A Minibinder Against the Strand Face of a Calidithermus HMA Domain

The surface covered by this binder is a set of β-strands and adjoining loops on an HMA domain-containing protein from Calidithermus. It presents aromatic and aliphatic side chains alongside hydroxyl groups, a histidine and an arginine. All structures and binding effects described here are computed, and experiments might show otherwise.

The target sequence is: MSALSRIKRIIVTLSGPNLKAAQLERLRAELEALPGVIGAFISAQTEMAHVVFDSERIKWAQIQKRLEEAGLEVKTLGLGGEHLDPLRAQGA

The 88-residue starting binder is: MSKREIYREYLEEELKELEKRLEIIKKNGDKKDKEIKKFFRRLDFLKEMLEDIKSGNYISFFDNLELEMEELAEDLDQFVLKELKKNQ

Structure prediction before any mutation:
């Protein structure tokens, strides 16, 4: 097990017809209830979500699936919140 | 003032500094860049996260928010470096 990071954080953009604040708050709470999810924040205004999770307990694909099951399309920013960088231990 | 309030004020000042940097980048850009709009949207998202922490909706920790602000600052640095290379 690498000591670099089990904890990952990711920001994604969301789209879809179900970006109502009340529904997103329920979804946020459901995400935080998942074993391995440490914290979640979802914004209807900016259409973004931030999720912090333990990658040994839950995979991003599982979290993304829950967002998609709620009717949301999920796209990674491409520069958001990855804790693990294989080059960090060598170049940082 | 509690340690949380001090740290919150620190993060608020950091967000203000990031916004000032983005405004300068916007003024110095010669176009309505999609990247600049994405940076402003990301900044607004970080502001919302900070407000969520203040309101007691326990979703994000200050440490994780600070890391996201550091990521934005670094991405802004890289964006500026790319723009300087284009102008050579």

The binder meets this surface with its second and third helices. Each variant is compared with the parent, the best design up to that point, and every mutation is in the binder.

With E48Q and S60Q, the binder is predicted to bind less avidly. In the parent, E48 on helix 2 rests against target F41 and hydrogen-bonds to target S43 and T46, while S60 has no stable contact. An amide may accept those bonds less well than a carboxylate, but the variant cannot be placed reliably, and neither mutation is isolated.

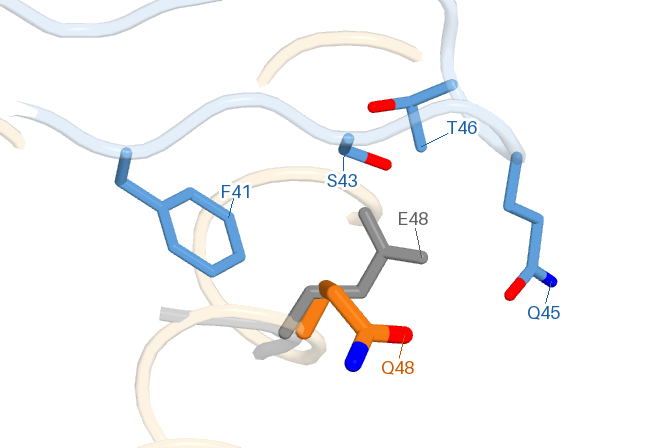
E48Q overlaid on the parent's pose, with the old side chain gray, the new one orange, and target F41, S43, Q45 and T46 blue. These views use one predicted model apiece and draw its polar contacts as dashes; some don't hold up in repeat predictions, and the text doesn't count them.

Judged against the parent, F45L with E48A confers diminished predicted binding. Binder F45 ordinarily nestles among target I11, F41, S43, T46, M48, A49 and H50. The new arrangement is uncertain, but leucine offers less packing surface, and alanine cannot reproduce the hydrogen bonds of E48.

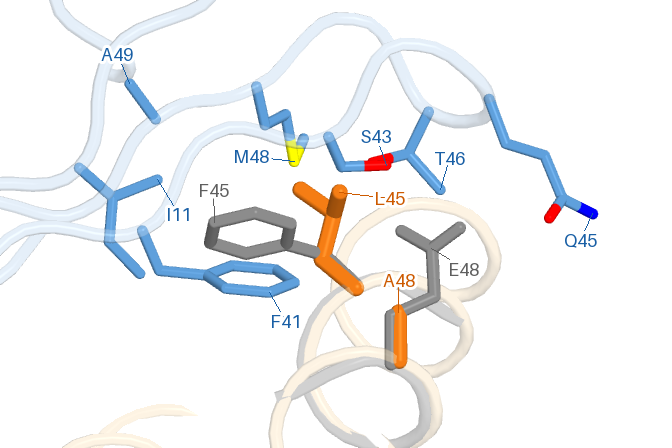
F45L and E48A overlaid on the parent's pose, near target I11, F41, S43 and T46.

F45L alone seems, in the model, unfavorable to binding. No dependable pose emerges, but the loss suggests that hydrophobicity is insufficient here and that this broad patch suits a flat aromatic ring.

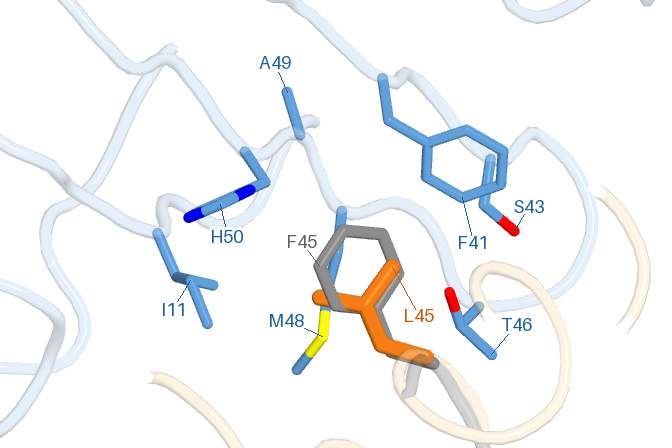
F45L overlaid on the parent's pose, among target I11, F41, M48 and H50.

The model estimates that I59Q with L67E diminishes binding. Binder I59 has no persistent partner, whereas L67 lies against target R9. Although glutamate could in principle pair with that arginine, the variant's placement is unresolved. Losing nonpolar surface, at the interface or within the binder, may be the cost.

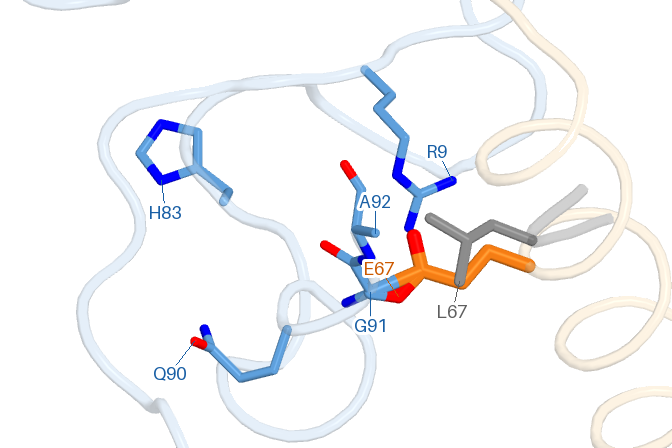
L67E with target R9, H83 and Q90.

The S60H variant yields a predicted affinity gain and becomes the parent. Neither serine nor histidine at this helix 3 position touches the target consistently, so direct contacts do not explain the improvement.

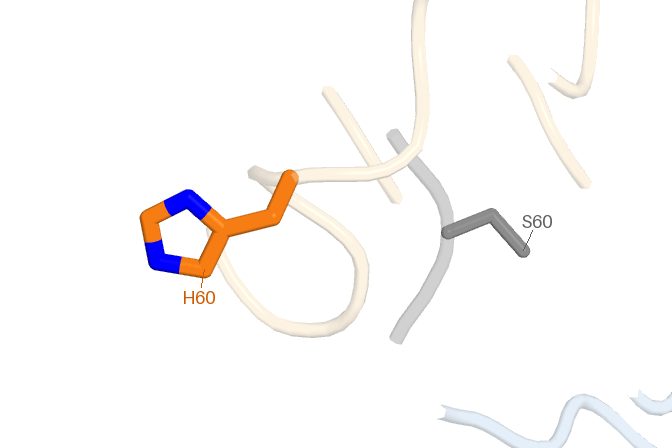
S60H with the earlier binder overlaid on the new pose and no target residue near enough to draw.

With M49F and L67M, the binder is expected to hold the target less tightly. In the parent, M49 lies against target F41 and H50, and L67 against target R9. A rigid ring may crowd a space that flexible methionine fits, but without a trustworthy pose or separate mutations the cause remains open.

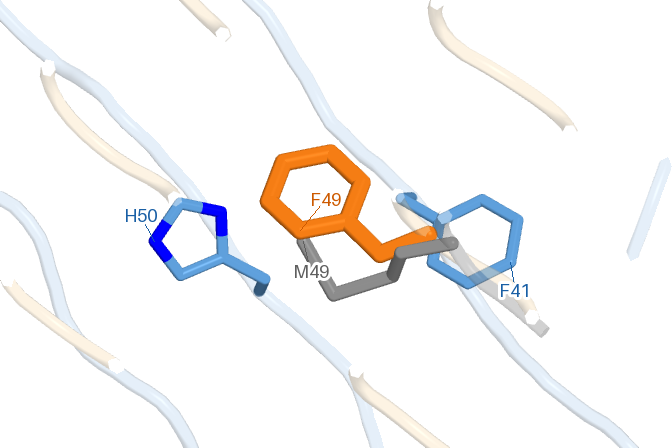
M49F beside target F41 and H50.

Relative to the parent, D52V with E68Q confers greatly diminished predicted binding. Binder D52 touches target F41, while E68 sits against target R9, I11 and H50, forming a salt bridge to the arginine and a hydrogen bond to the histidine. Removing the charge of E68 is a plausible cause, although the new geometry is uncertain and D52V may contribute.

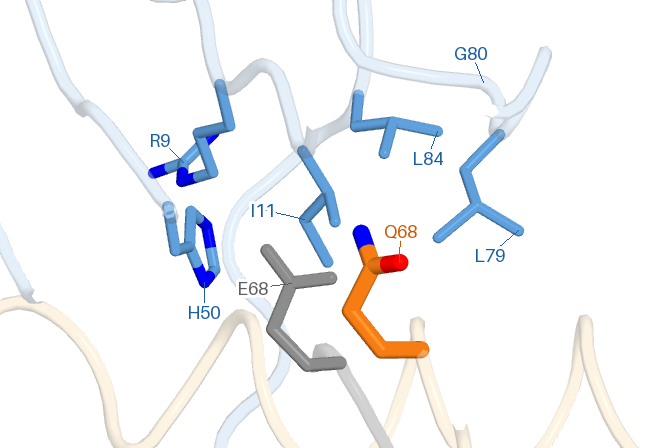
E68Q with target R9, I11 and H50.

E68K appears strongly unfavorable to modelled binding, and the complex has no well-defined arrangement. Lysine puts a positive charge where glutamate pairs with target R9, so repulsion probably replaces attraction.

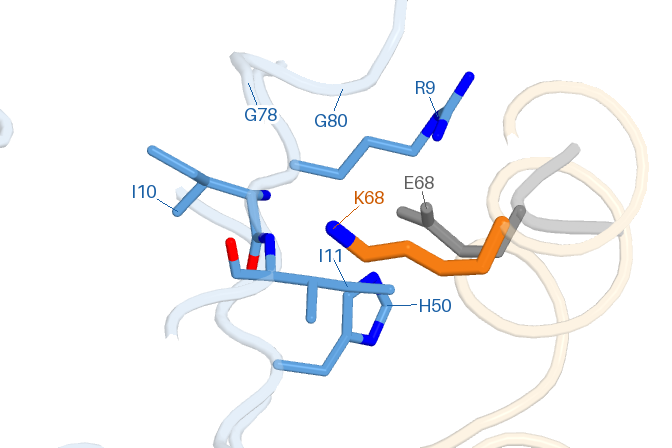
E68K overlaid on the parent's pose, near target R9, I11 and H50.

The model estimates that F45L, now in the parent carrying H60, sharply diminishes binding. Again the variant cannot be positioned with confidence. The improved parent apparently still depends on the ring's packing across the target strands.

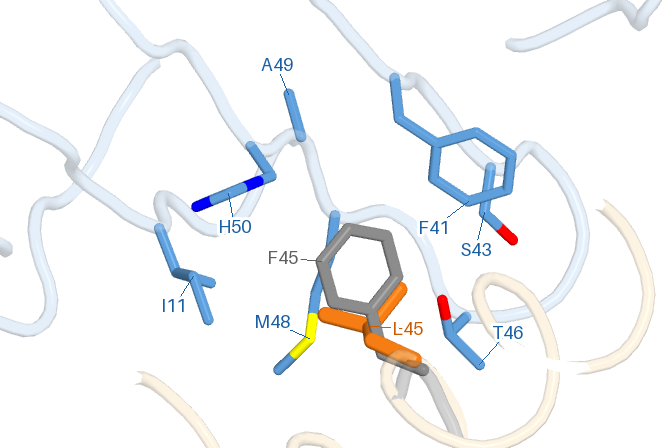
F45L overlaid on the pose of the H60 parent, among target I11, F41, M48 and H50.

The E71R variant shows a large predicted affinity loss. In the parent, E71 forms another salt bridge to target R9 and both touches and hydrogen-bonds to target H83. The variant's pose is unsettled, but this charge reversal, like E68K, suggests that target R9 needs acidic neighbors.

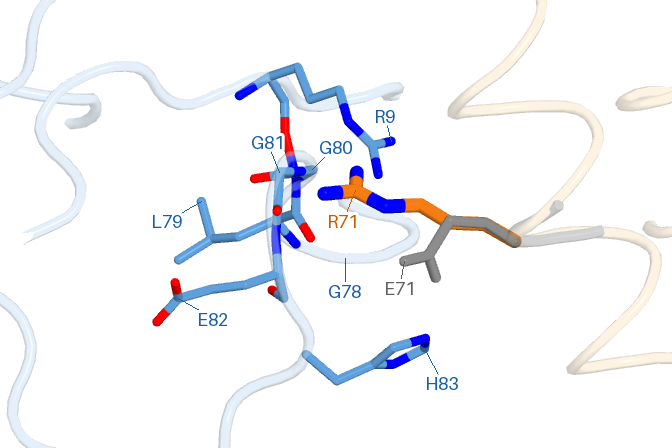
E71R overlaid on the parent's pose, near target R9, E82 and H83.

With E48T and F61T, the binder is predicted to bind far less avidly. Threonine is probably too short to reach target S43 and T46 as E48 does, and it offers much less surface than F61, which in this parent covers target I38, G39 and V52. No reliable structure results, and either mutation could be responsible.

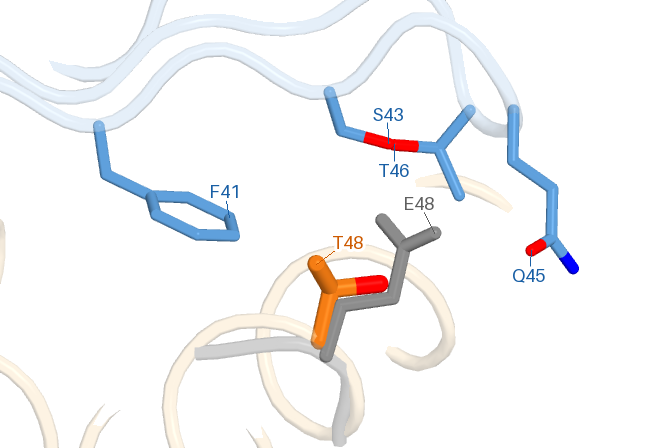
E48T overlaid on the parent's pose, beside target F41, S43 and T46.

Judged against the parent, F61M with E71D confers improved predicted binding, and both are carried forward. Binder D71 keeps the salt bridge to target R9 but gives up target H83, and M61 makes no steady contact in place of the ring's packing. These losses do not account for the gain, though they suggest that charge matters more at position 71 than reaching H83.

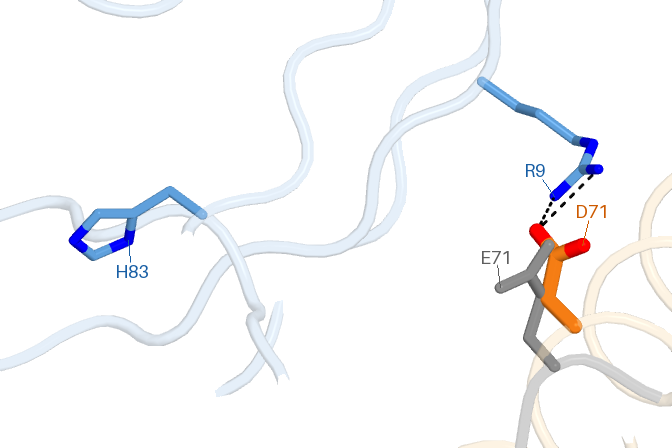
E71D with target R9 and H83.

N64Y, placed in this new parent, seems favorable to computed binding and is retained. Asparagine touches only target V52, whereas tyrosine also reaches target I7, plausibly burying more nonpolar strand surface. Elsewhere, binder D52 gains a salt bridge to target R28, and binder R42 shifts from target L77 to G80, so some benefit may be indirect.

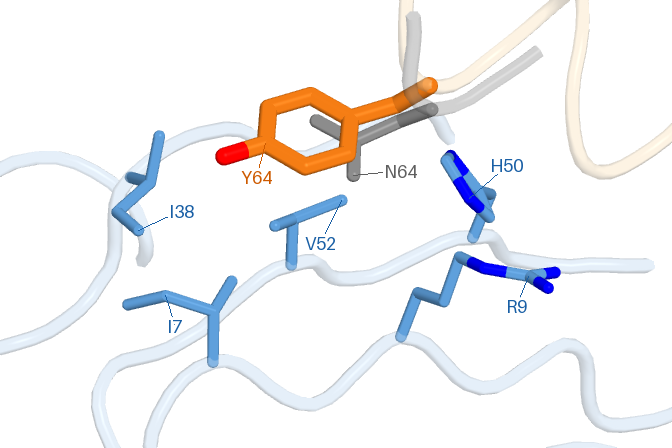
N64Y among target I7, R9, I38 and V52.

The model estimates that E35D with D52A leaves binding about the same, so the parent stands. Binder A52 still touches target F41 but loses the bridge to R28, while D35 finds target L79 where E35 had no regular partner. Binder Y58 gains packing with target F41 and a hydrogen bond to target H50, and binder H60 bonds to the backbone of target I38. These additions may offset the lost bridge, or the bridge may contribute little.

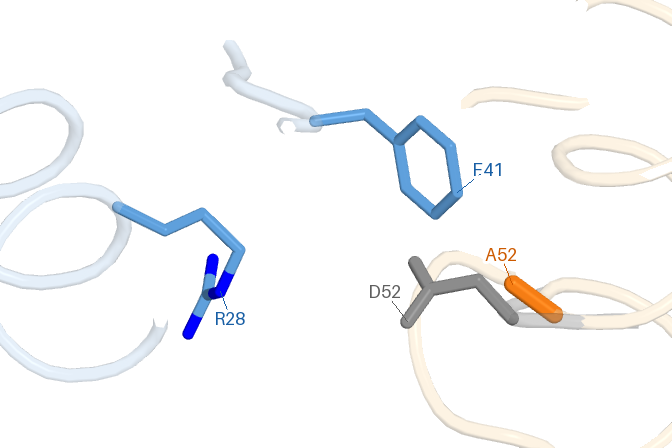
D52A with target R28 and F41.

The variant combining Y58H and D63Y gives a predicted affinity gain and becomes the parent. In the binder loop before helix 3, Y58 hydrogen-bonds to target E32; histidine keeps that bond and also lies against target R28 and bonds to it. Position 63 has no lasting contact before or after, while binder H60 gains a hydrogen bond to the backbone of target I38. The compact imidazole, both donor and acceptor, may suit the oppositely charged pair on the target helix, although its effect is not separated from that of D63Y.

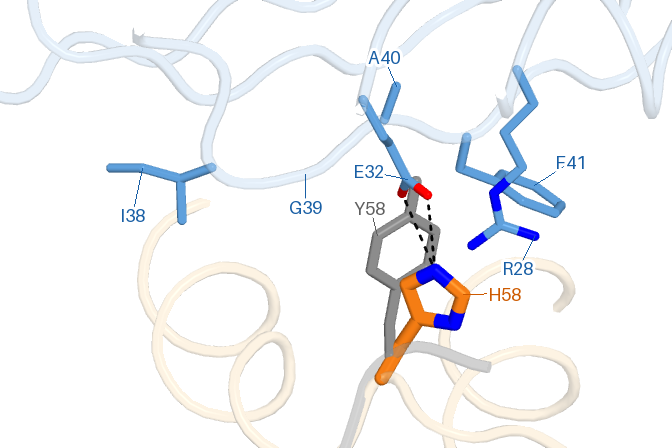
Y58H with target R28, E32, I38 and F41.

With F45L in this parent, the binder is expected to bind much less avidly. Leucine still meets target I11, F41 and M48 but loses S43, T46, A49 and H50, and binder E48 no longer hydrogen-bonds to target T46. The phenylalanine ring thus appears both to fill the patch and to support the neighboring polar contact.

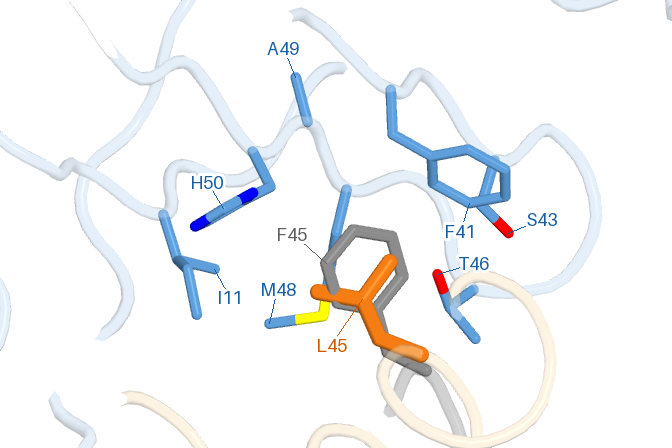
F45L among target I11, F41, S43, T46, M48, A49 and H50.

The best design overall carries Y58H, S60H, F61M, D63Y, N64Y and E71D. It is predicted to bind far better than the starting binder, with a confidently modelled interface.

Its sequence is: MSKREIYREYLEEELKELEKRLEIIKKNGDKKDKEIKKFFRRLDFLKEMLEDIKSGNHIHMFYYLELEMEDLAEDLDQFVLKELKKNQ

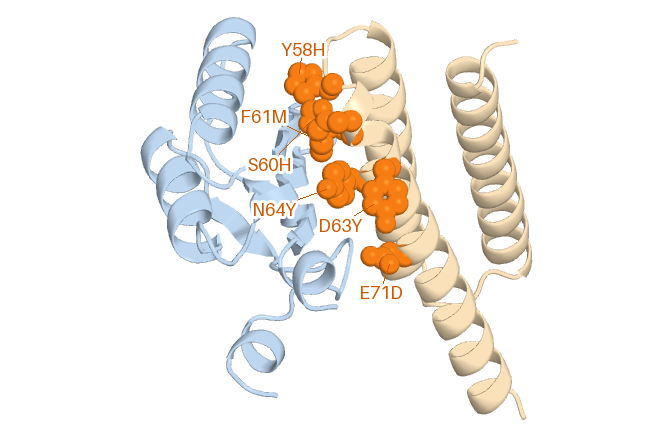
The final complex, with the target pale blue, the binder pale orange, and side chains that differ from the start as orange spheres.

The predictions favor a binder anchored on helix 2 by phenylalanine at position 45, spread over the patch around target I11, F41 and H50. Beside it, the best design keeps E48 for the hydroxyls of target S43 and T46, and M49 against target F41 and H50, though the evidence for both comes from paired mutations. On helix 3, the predictions favor acidic residues at 68 and 71 facing target R9, with aspartate sufficient at 71, and tyrosine at 64 over target I7 and V52.

Histidine is favored at binder position 60 and, less certainly, at 58 beside target R28 and E32. Methionine is accommodated at 61, where it finally rests on target G39 and V52, while the salt bridge from binder D52 appears replaceable. The clearest things to avoid are shrinking the ring at 45 to leucine and placing positive charge at 68 or 71.